Q: The target is a bacterial hemerythrin, with this sequence: MASLVWSDDFATKVFEIDVQHKTLFTMVNELDHAMQHGKGKQFLGKLLSDLVHYTKSHFETEERFMREHGYPGYDEHKEKHDKMTRKVLDVQKEFESGNAHLTLGVMVFLQNWLTEHILKTDLRFGQFLGRKDSPRQAAAG

The starting design is a 68-residue minibinder: QHLTPEERRILERMIRETQALQRAVRRRIRYLERNGGDSARAQQRIQVLRKHLEALKKREQVSRKELQ

Here is the predicted structure of the unmutated complex.
Amino acid sequence: MASLVWSDDFATKVFEIDVQHKTLFTMVNELDHAMQHGKGKQFLGKLLSDLVHYTKSHFETEERFMREHGYPGYDEHKEKHDKMTRKVLDVQKEFESGNAHLTLGVMVFLQNWLTEHILKTDLRFGQFLGRKDSPRQAAAG
Amino acid sequence: QHLTPEERRILERMIRETQALQRAVRRRIRYLERNGGDSARAQQRIQVLRKHLEALKKREQVSRKELQ
Repeated sequence: MASLVWSDDFATKVFEIDVQHKTLFTMVNELDHAMQHGKGKQFLGKLLSDLVHYTKSHFETEERFMREHGYPGYDEHKEKHDKMTRKVLDVQKEFESGNAHLTLGVMVFLQNWLTEHILKTDLRFGQFLGRKDSPRQAAAG
Repeated sequence: QHLTPEERRILERMIRETQALQRAVRRRIRYLERNGGDSARAQQRIQVLRKHLEALKKREQVSRKELQ
């Protein structure tokens, strides 16, 4: 299965968000690598737990930025975050209970959701910040 | 336990990538400390970046542990 690869097409141009997205790419790739190489349940569970916690923290950061800047798309964006949070928690719960294995389908879902969410929704927030405009974040990531 | 050459190469790349991100985050924190000073926005950004740096350190350690 192909790893997630960062490109500038994913850049929101908000440094804090872009670094968090790159970290999420790393964590999804860690989980995919561990799954493909047959790592044990405890190790996979740890990686999945780390991913779930980091995802929730990342969503909280985005939502706080959106509220602080009066982003009109906040409610719709938060609904997408809440749906994804519920999905990853369900995956974790089924995995920890022994009822499910991490499958290729789960990994494809995580990869696709992450990339589509960034490209379709997070970039819109980045564009909103650019139009509302204050000094753009100058630091290259 | 026993890594193939390909598994080893992937883990080493992950370590290099997370180290590069850590360096970028540290540079950003230093920049904000020098230039953002006391502003609440700069302090909030620094706090977010410090939490981020800790997460990246954890990702590095996970990969290093697997590499052993």

Where do they meet?

A: Two binder helices lie across a mostly helical target surface, whose charged residues, including Glu16, Glu30, Lys39, Asp50 and Glu68, mingle with Phe15, Val19, Phe43 and Tyr54. All structures and binding changes here come from prediction, not measurement.

Q: Say whether Q44R with K65E hurts or helps predicted binding.

A: It helps, and this becomes the working design. Binder Arg44 replaces glutamine's hydrogen bond to target Glu68 with a salt bridge, plausibly outweighing repulsion from target Arg64. Binder position 65 makes no lasting contact either way.

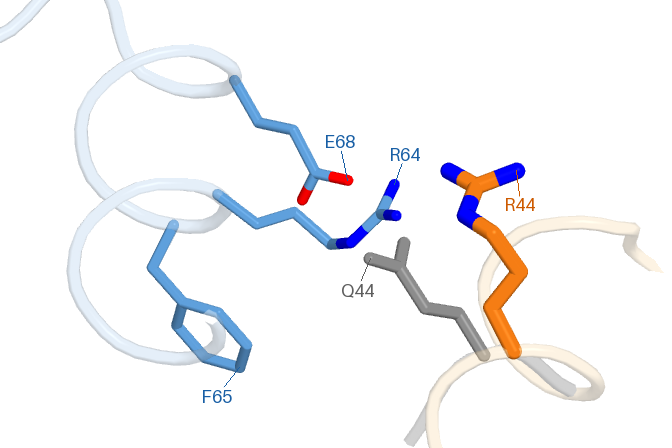
Q44R, with the old side chain gray, the new one orange, and target Arg64, Phe65 and Glu68 blue. These views use one predicted model apiece and draw its polar contacts as dashes; the text goes by what most predictions agree on, which may be fewer bonds.

Q: Would L49I with H52F make the binder better?

A: Probably not; it looks far worse, with no reliable placement. Binder Leu49 rests against target Phe15 and Glu16, while His52 hydrogen-bonds to target Thr23 and Tyr54, which phenylalanine cannot do.

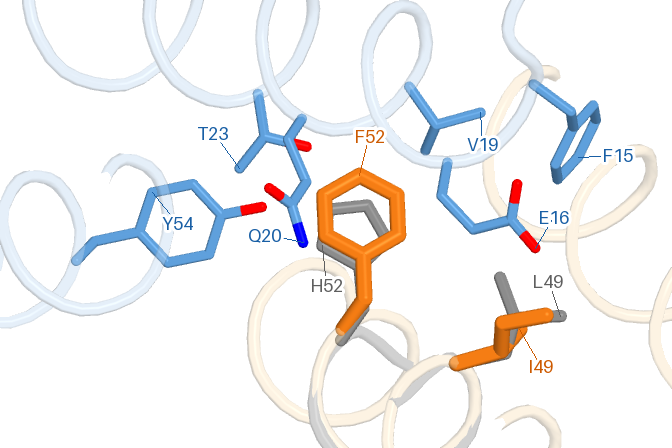
H52F and L49I, overlaid on the earlier pose, near target Phe15, Glu16, Thr23 and Tyr54.

Q: Is complex formation favoured or disfavoured by R45A with R59K?

A: Strongly disfavoured in the prediction, leaving the pose uncertain. Alanine removes binder Arg45's salt bridge to target Glu16, and lysine may not span target Glu30 and Asp50 as Arg59 does.

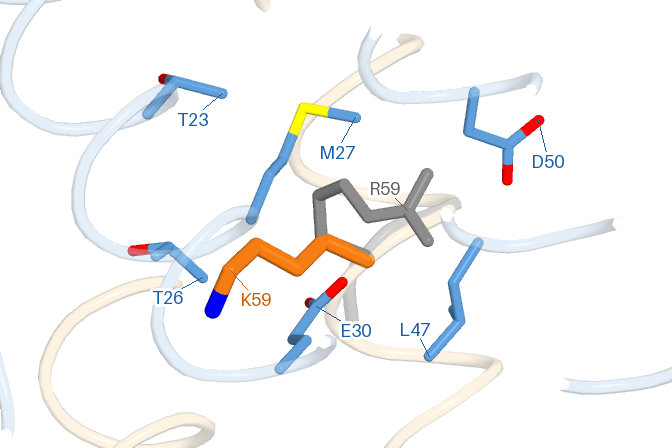
R59K, overlaid on the earlier pose, near target Met27, Glu30 and Asp50.

Q: Would V25I with E65D hurt the binder's grip?

A: Yes, it is expected to weaken. The binder's larger Ile25 presses against target Phe15 and Val19, which valine only grazes, and position 65 stays clear. The contacts don't explain the loss.

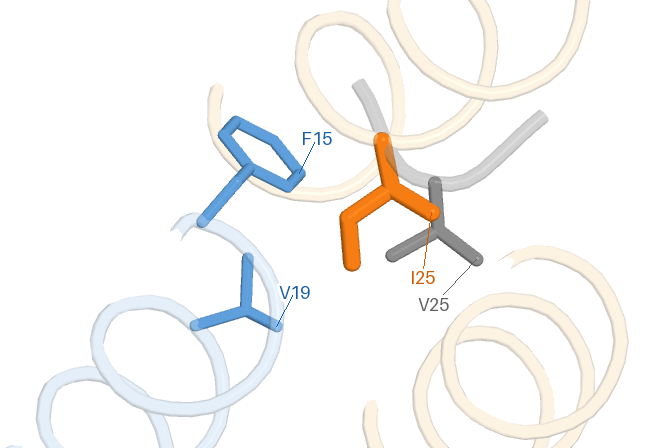
V25I beside target Phe15 and Val19.

Q: Do R44Y and E66K hurt or help?

A: They hurt predicted binding badly, and the binder shifts. Its Tyr44 lies against target Arg64, Phe65 and Glu68 without a salt bridge. Its Lys66 gives up glutamate's pairing with target Lys39 and meets target Lys46 instead.

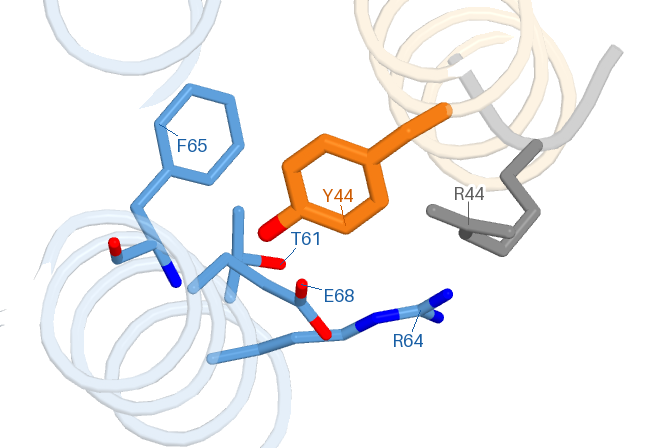
R44Y beside target Arg64, Phe65 and Glu68.

Q: Would R44H with L56E improve the binder?

A: Probably not; it looks much worse, with no dependable pose. Mostly neutral histidine is a poor charge partner for target Glu68, and glutamate puts a charge where binder Leu56 covers target Thr23.

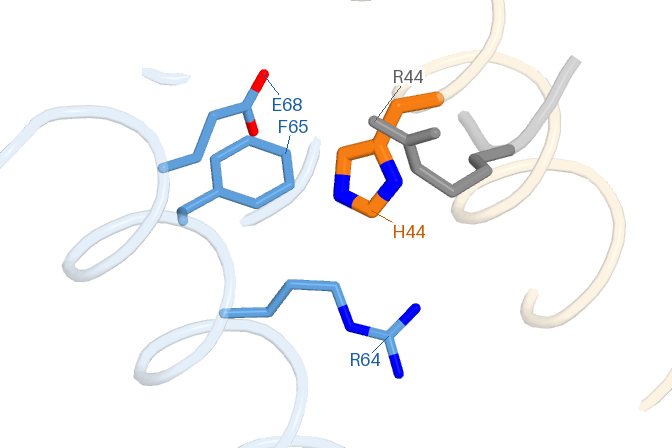
R44H near target Arg64, Phe65 and Glu68.

Q: Do R44K and H52L favour the complex?

A: They are predicted to disfavour it, and the pose moves. Binder Lys44 still pairs with target Glu68. Leu52 touches target Val19, Gln20 and Tyr54 but loses histidine's hydrogen bonds, a possible cause.

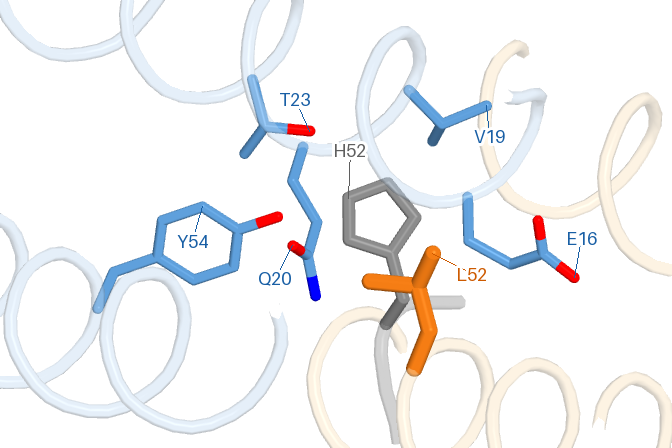
H52L among target Val19, Gln20, Thr23 and Tyr54.

Q: Would L21D with R59E weaken the grip?

A: Yes, severely in the prediction, which finds no convincing placement. Binder Leu21 leans on target Lys22, and reversing the charge at 59 would set an acid against target Glu30 and Asp50.

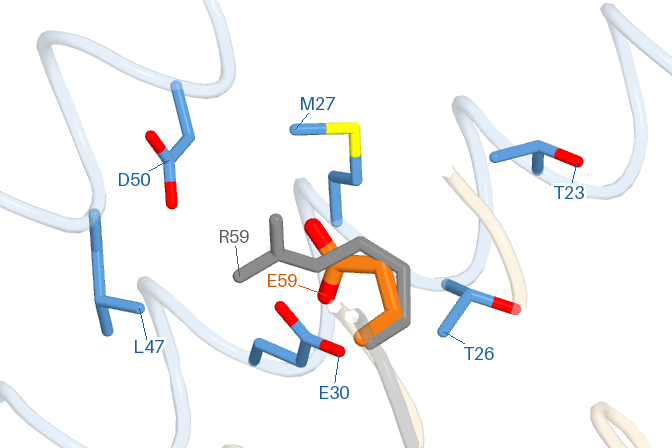
R59E, overlaid on the earlier pose, near target Glu30 and Asp50.

Q: Say whether L49F with E66R hurts or helps.

A: It hurts modelled binding greatly, and the pose is unresolved. Phenylalanine adds bulk beside target Phe15 and Glu16, while arginine would repel target Lys39, which binder Glu66 attracts.

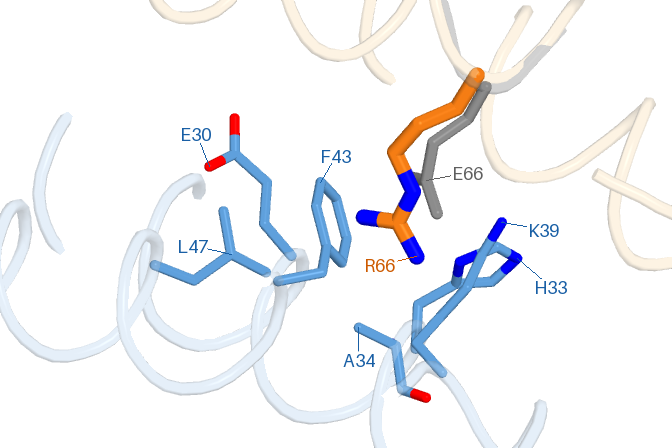
E66R, overlaid on the earlier pose, near target Lys39 and Phe43.

Q: Would R44N with L49N make a better binder?

A: Probably, yes; this becomes the working design. Binder Asn44 trades the salt bridge with target Glu68 for a hydrogen bond. Asn49 gives up leucine's contact with target Phe15 but hydrogen-bonds to Glu16, so a polar group may suit that spot. Binder Arg45 also gains a hydrogen bond to target His69.

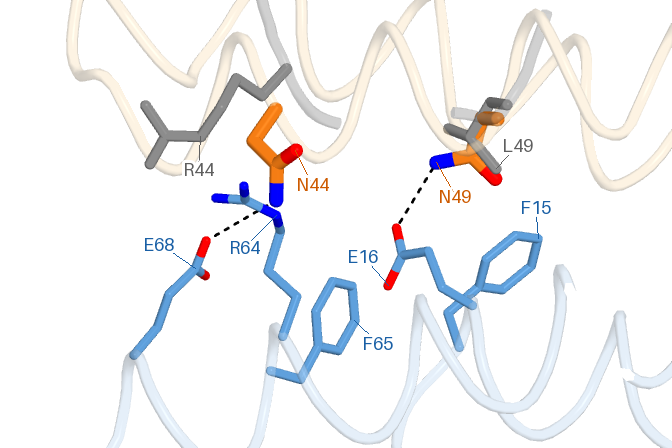
R44N and L49N near target Phe15, Glu16, Arg64 and Glu68.

Q: Is the complex favoured by R41M with E66M?

A: It is heavily disfavoured, by prediction. Binder Met41 settles against target His69, which arginine hardly reaches. Met66 still touches target Phe43 but cannot form the Lys39 salt bridge, which may cost more than the new packing returns.

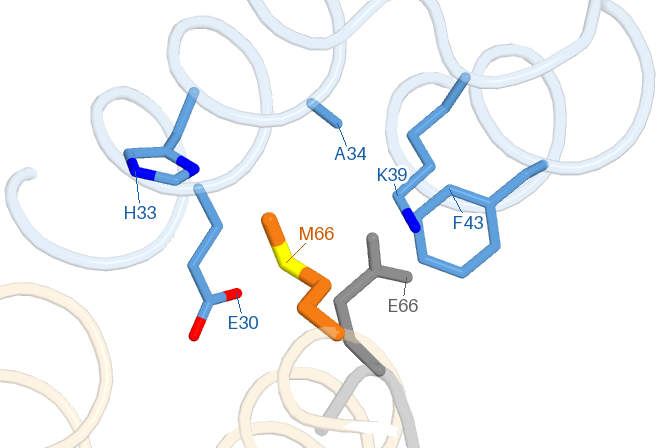
E66M near target His33, Lys39 and Phe43.

Q: Would E7Q with R45E hurt the grip?

A: No, binding is expected to hold steady, and the working design stays. Binder Gln7 keeps glutamate's contacts with target His33 and His37. Glu45 loses the His69 hydrogen bond and faces the target's like-charged Glu16, but new contacts elsewhere may compensate.

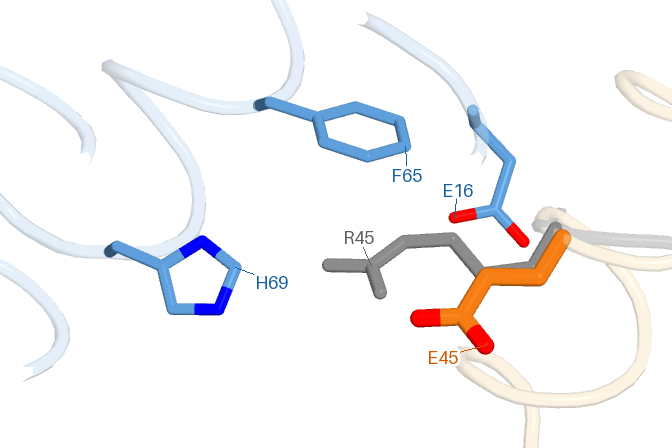
R45E near target Glu16, Phe65 and His69.

Q: Do N49H and S63D hurt or help?

A: They hurt predicted binding severely, with no trustworthy pose. Histidine may not reproduce binder Asn49's hydrogen bond to target Glu16, and aspartate would repel target Glu30, to which binder Ser63 hydrogen-bonds.

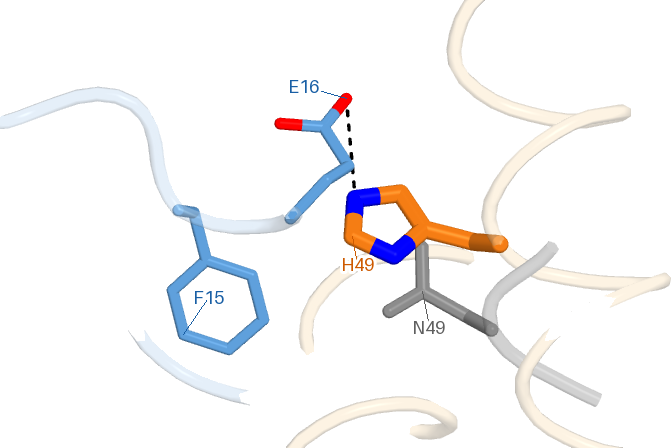
N49H beside target Phe15 and Glu16.

Q: Would E17G with L21Q be an improvement?

A: Probably not; it looks far worse. Binder Gln21 hydrogen-bonds to target Thr23, abandoning leucine's packing against Val19 and Lys22. Glu17 only brushes target Thr26, but glycine there may loosen the binder's helix.

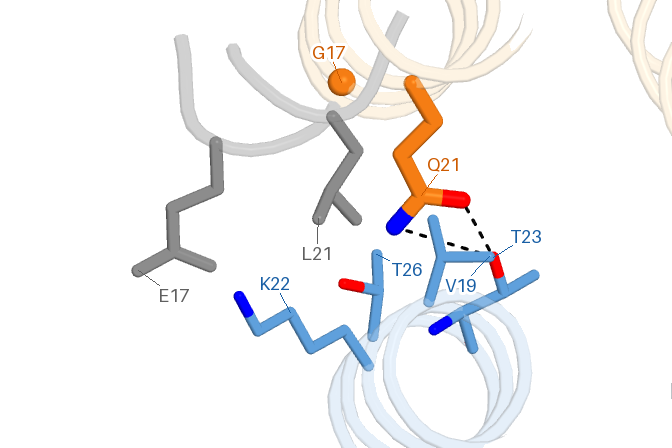
L21Q and E17G near target Val19, Lys22, Thr23 and Thr26.

Q: Do I10Y and R28Y favour or disfavour the complex?

A: Neither; predicted formation is about the same, and they are not kept. Binder Tyr10 meets target His33, as isoleucine does. Tyr28 loses arginine's salt bridge but lies against target Phe15 and Glu16, perhaps an even exchange.

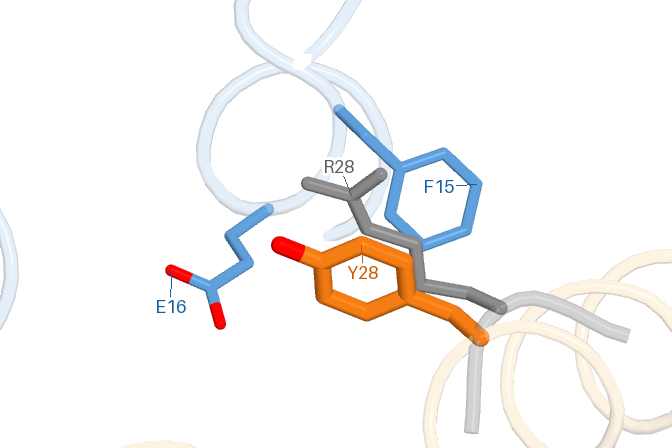
R28Y beside target Phe15 and Glu16.

Q: Would E7L with N49L weaken the grip?

A: Yes, sharply, according to the prediction. Binder Leu7 loses contact with target His33 and the hydrogen bond to His37. Leu49 regains target Phe15 but cannot hydrogen-bond to Glu16. Earlier working designs tolerate Leu49, so position 7 may share the blame.

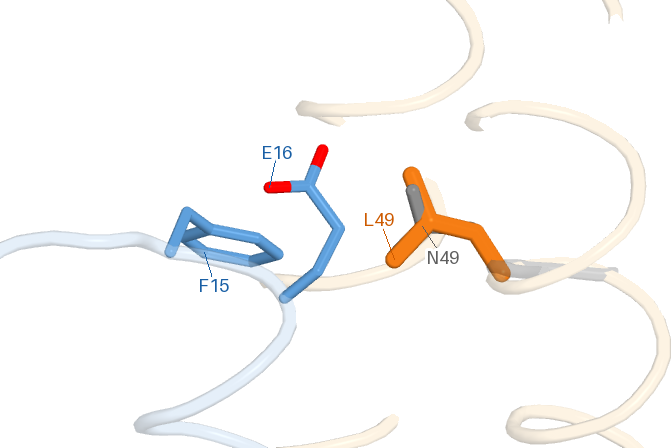
N49L beside target Phe15 and Glu16.

Q: Say whether E17Y with R28G hurts or helps.

A: It hurts computed binding greatly, leaving the placement unclear. Tyrosine adds bulk near target Thr26. Glycine strips away binder Arg28's contacts with target Phe15 and Glu16 and may destabilize the helix.

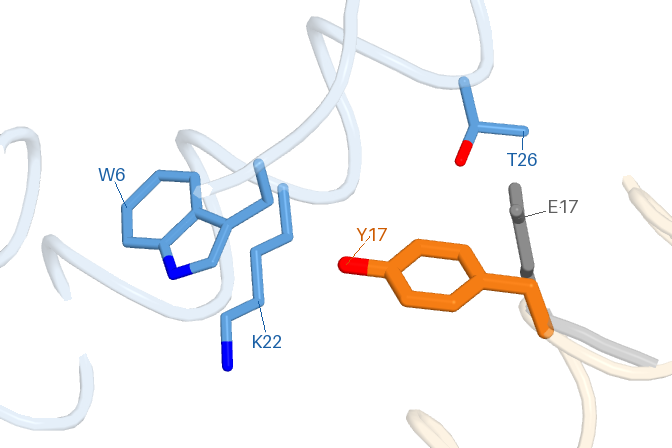
E17Y, overlaid on the earlier pose, near target Trp6, Lys22 and Thr26.

Q: Would N44R with H52D make the binder better?

A: Probably, yes, by a wide margin; this becomes the working design. Binder Arg44 restores the salt bridge to target Glu68. Asp52 hydrogen-bonds to target Gln20 and Tyr54, where histidine uses Thr23 and Tyr54. A compact hydrogen-bond acceptor may fit well here, though neither substitution appears alone.

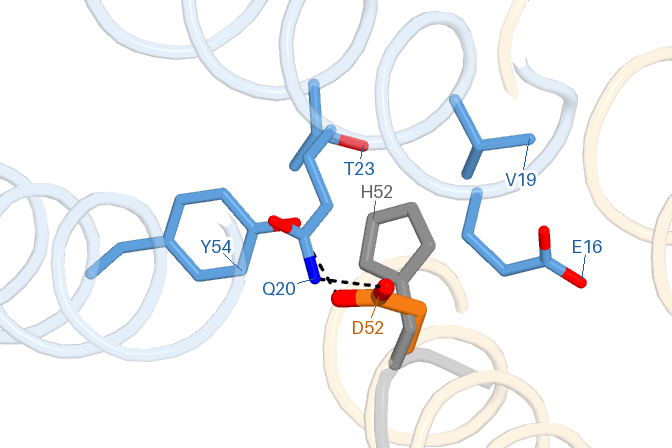
H52D among target Val19, Gln20, Thr23 and Tyr54.

Q: Is complex formation favoured by N49Y with V62I?

A: It is predicted to be disfavoured. Binder Tyr49 rests on target Phe15 and Glu16 without asparagine's hydrogen bond, and Arg28's salt bridge to that glutamate also goes. Binder Ile62 touches target Leu47, whereas valine touches Phe43.

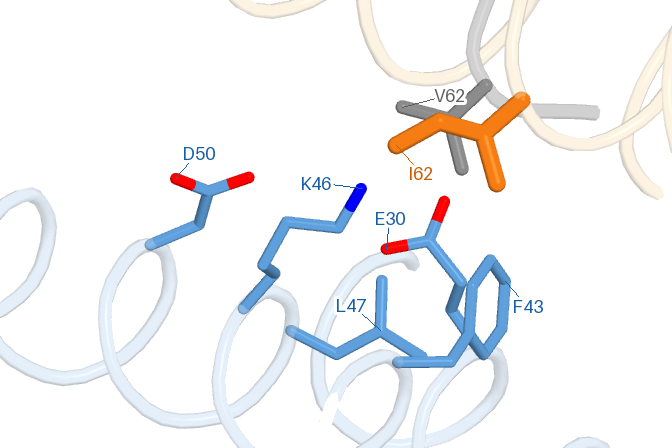
V62I near target Phe43 and Leu47.

Q: Which design comes out best?

A: The one carrying Q44R, L49N, H52D and K65E relative to the start. It is predicted to bind far better, with a confidently modelled interface: QHLTPEERRILERMIRETQALQRAVRRRIRYLERNGGDSARAQRRIQVNRKDLEALKKREQVSREELQ

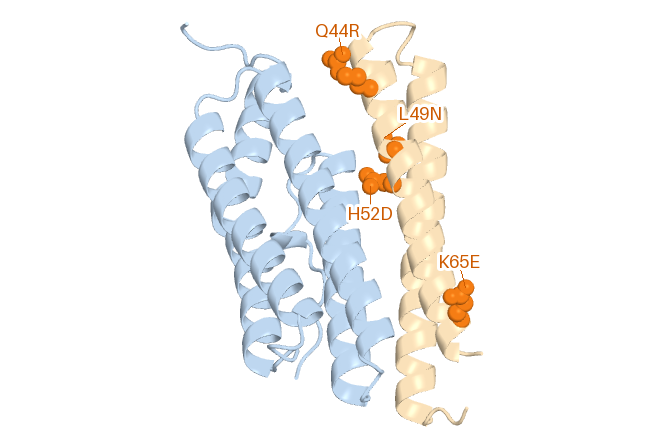
The whole final complex, with the target pale blue, the binder pale orange, and side chains that differ from the start as orange spheres.

Q: What does this target want from a binder?

A: The predictions favour polar side chains matched to their partners, mainly along the second helix. Binder Arg59 pairs with target Glu30 and Asp50, Glu66 with Lys39, and Arg44 with Glu68, though asparagine also serves at 44. Small hydrogen-bonding residues suit the middle, with binder Asn49 at target Glu16 and Asp52 at Gln20 and Tyr54. Around them, binder Leu21, Leu56 and Val62 supply nonpolar packing, while positions 7 and 28 look able to accept glutamine and tyrosine, respectively.

The predictions argue against replacing Arg59 or Glu66, nonpolar residues at 52, rings at 49, and glycine in the first helix. Added packing is no assurance of improvement. Because every substitution comes paired with another, each single-position preference remains an inference.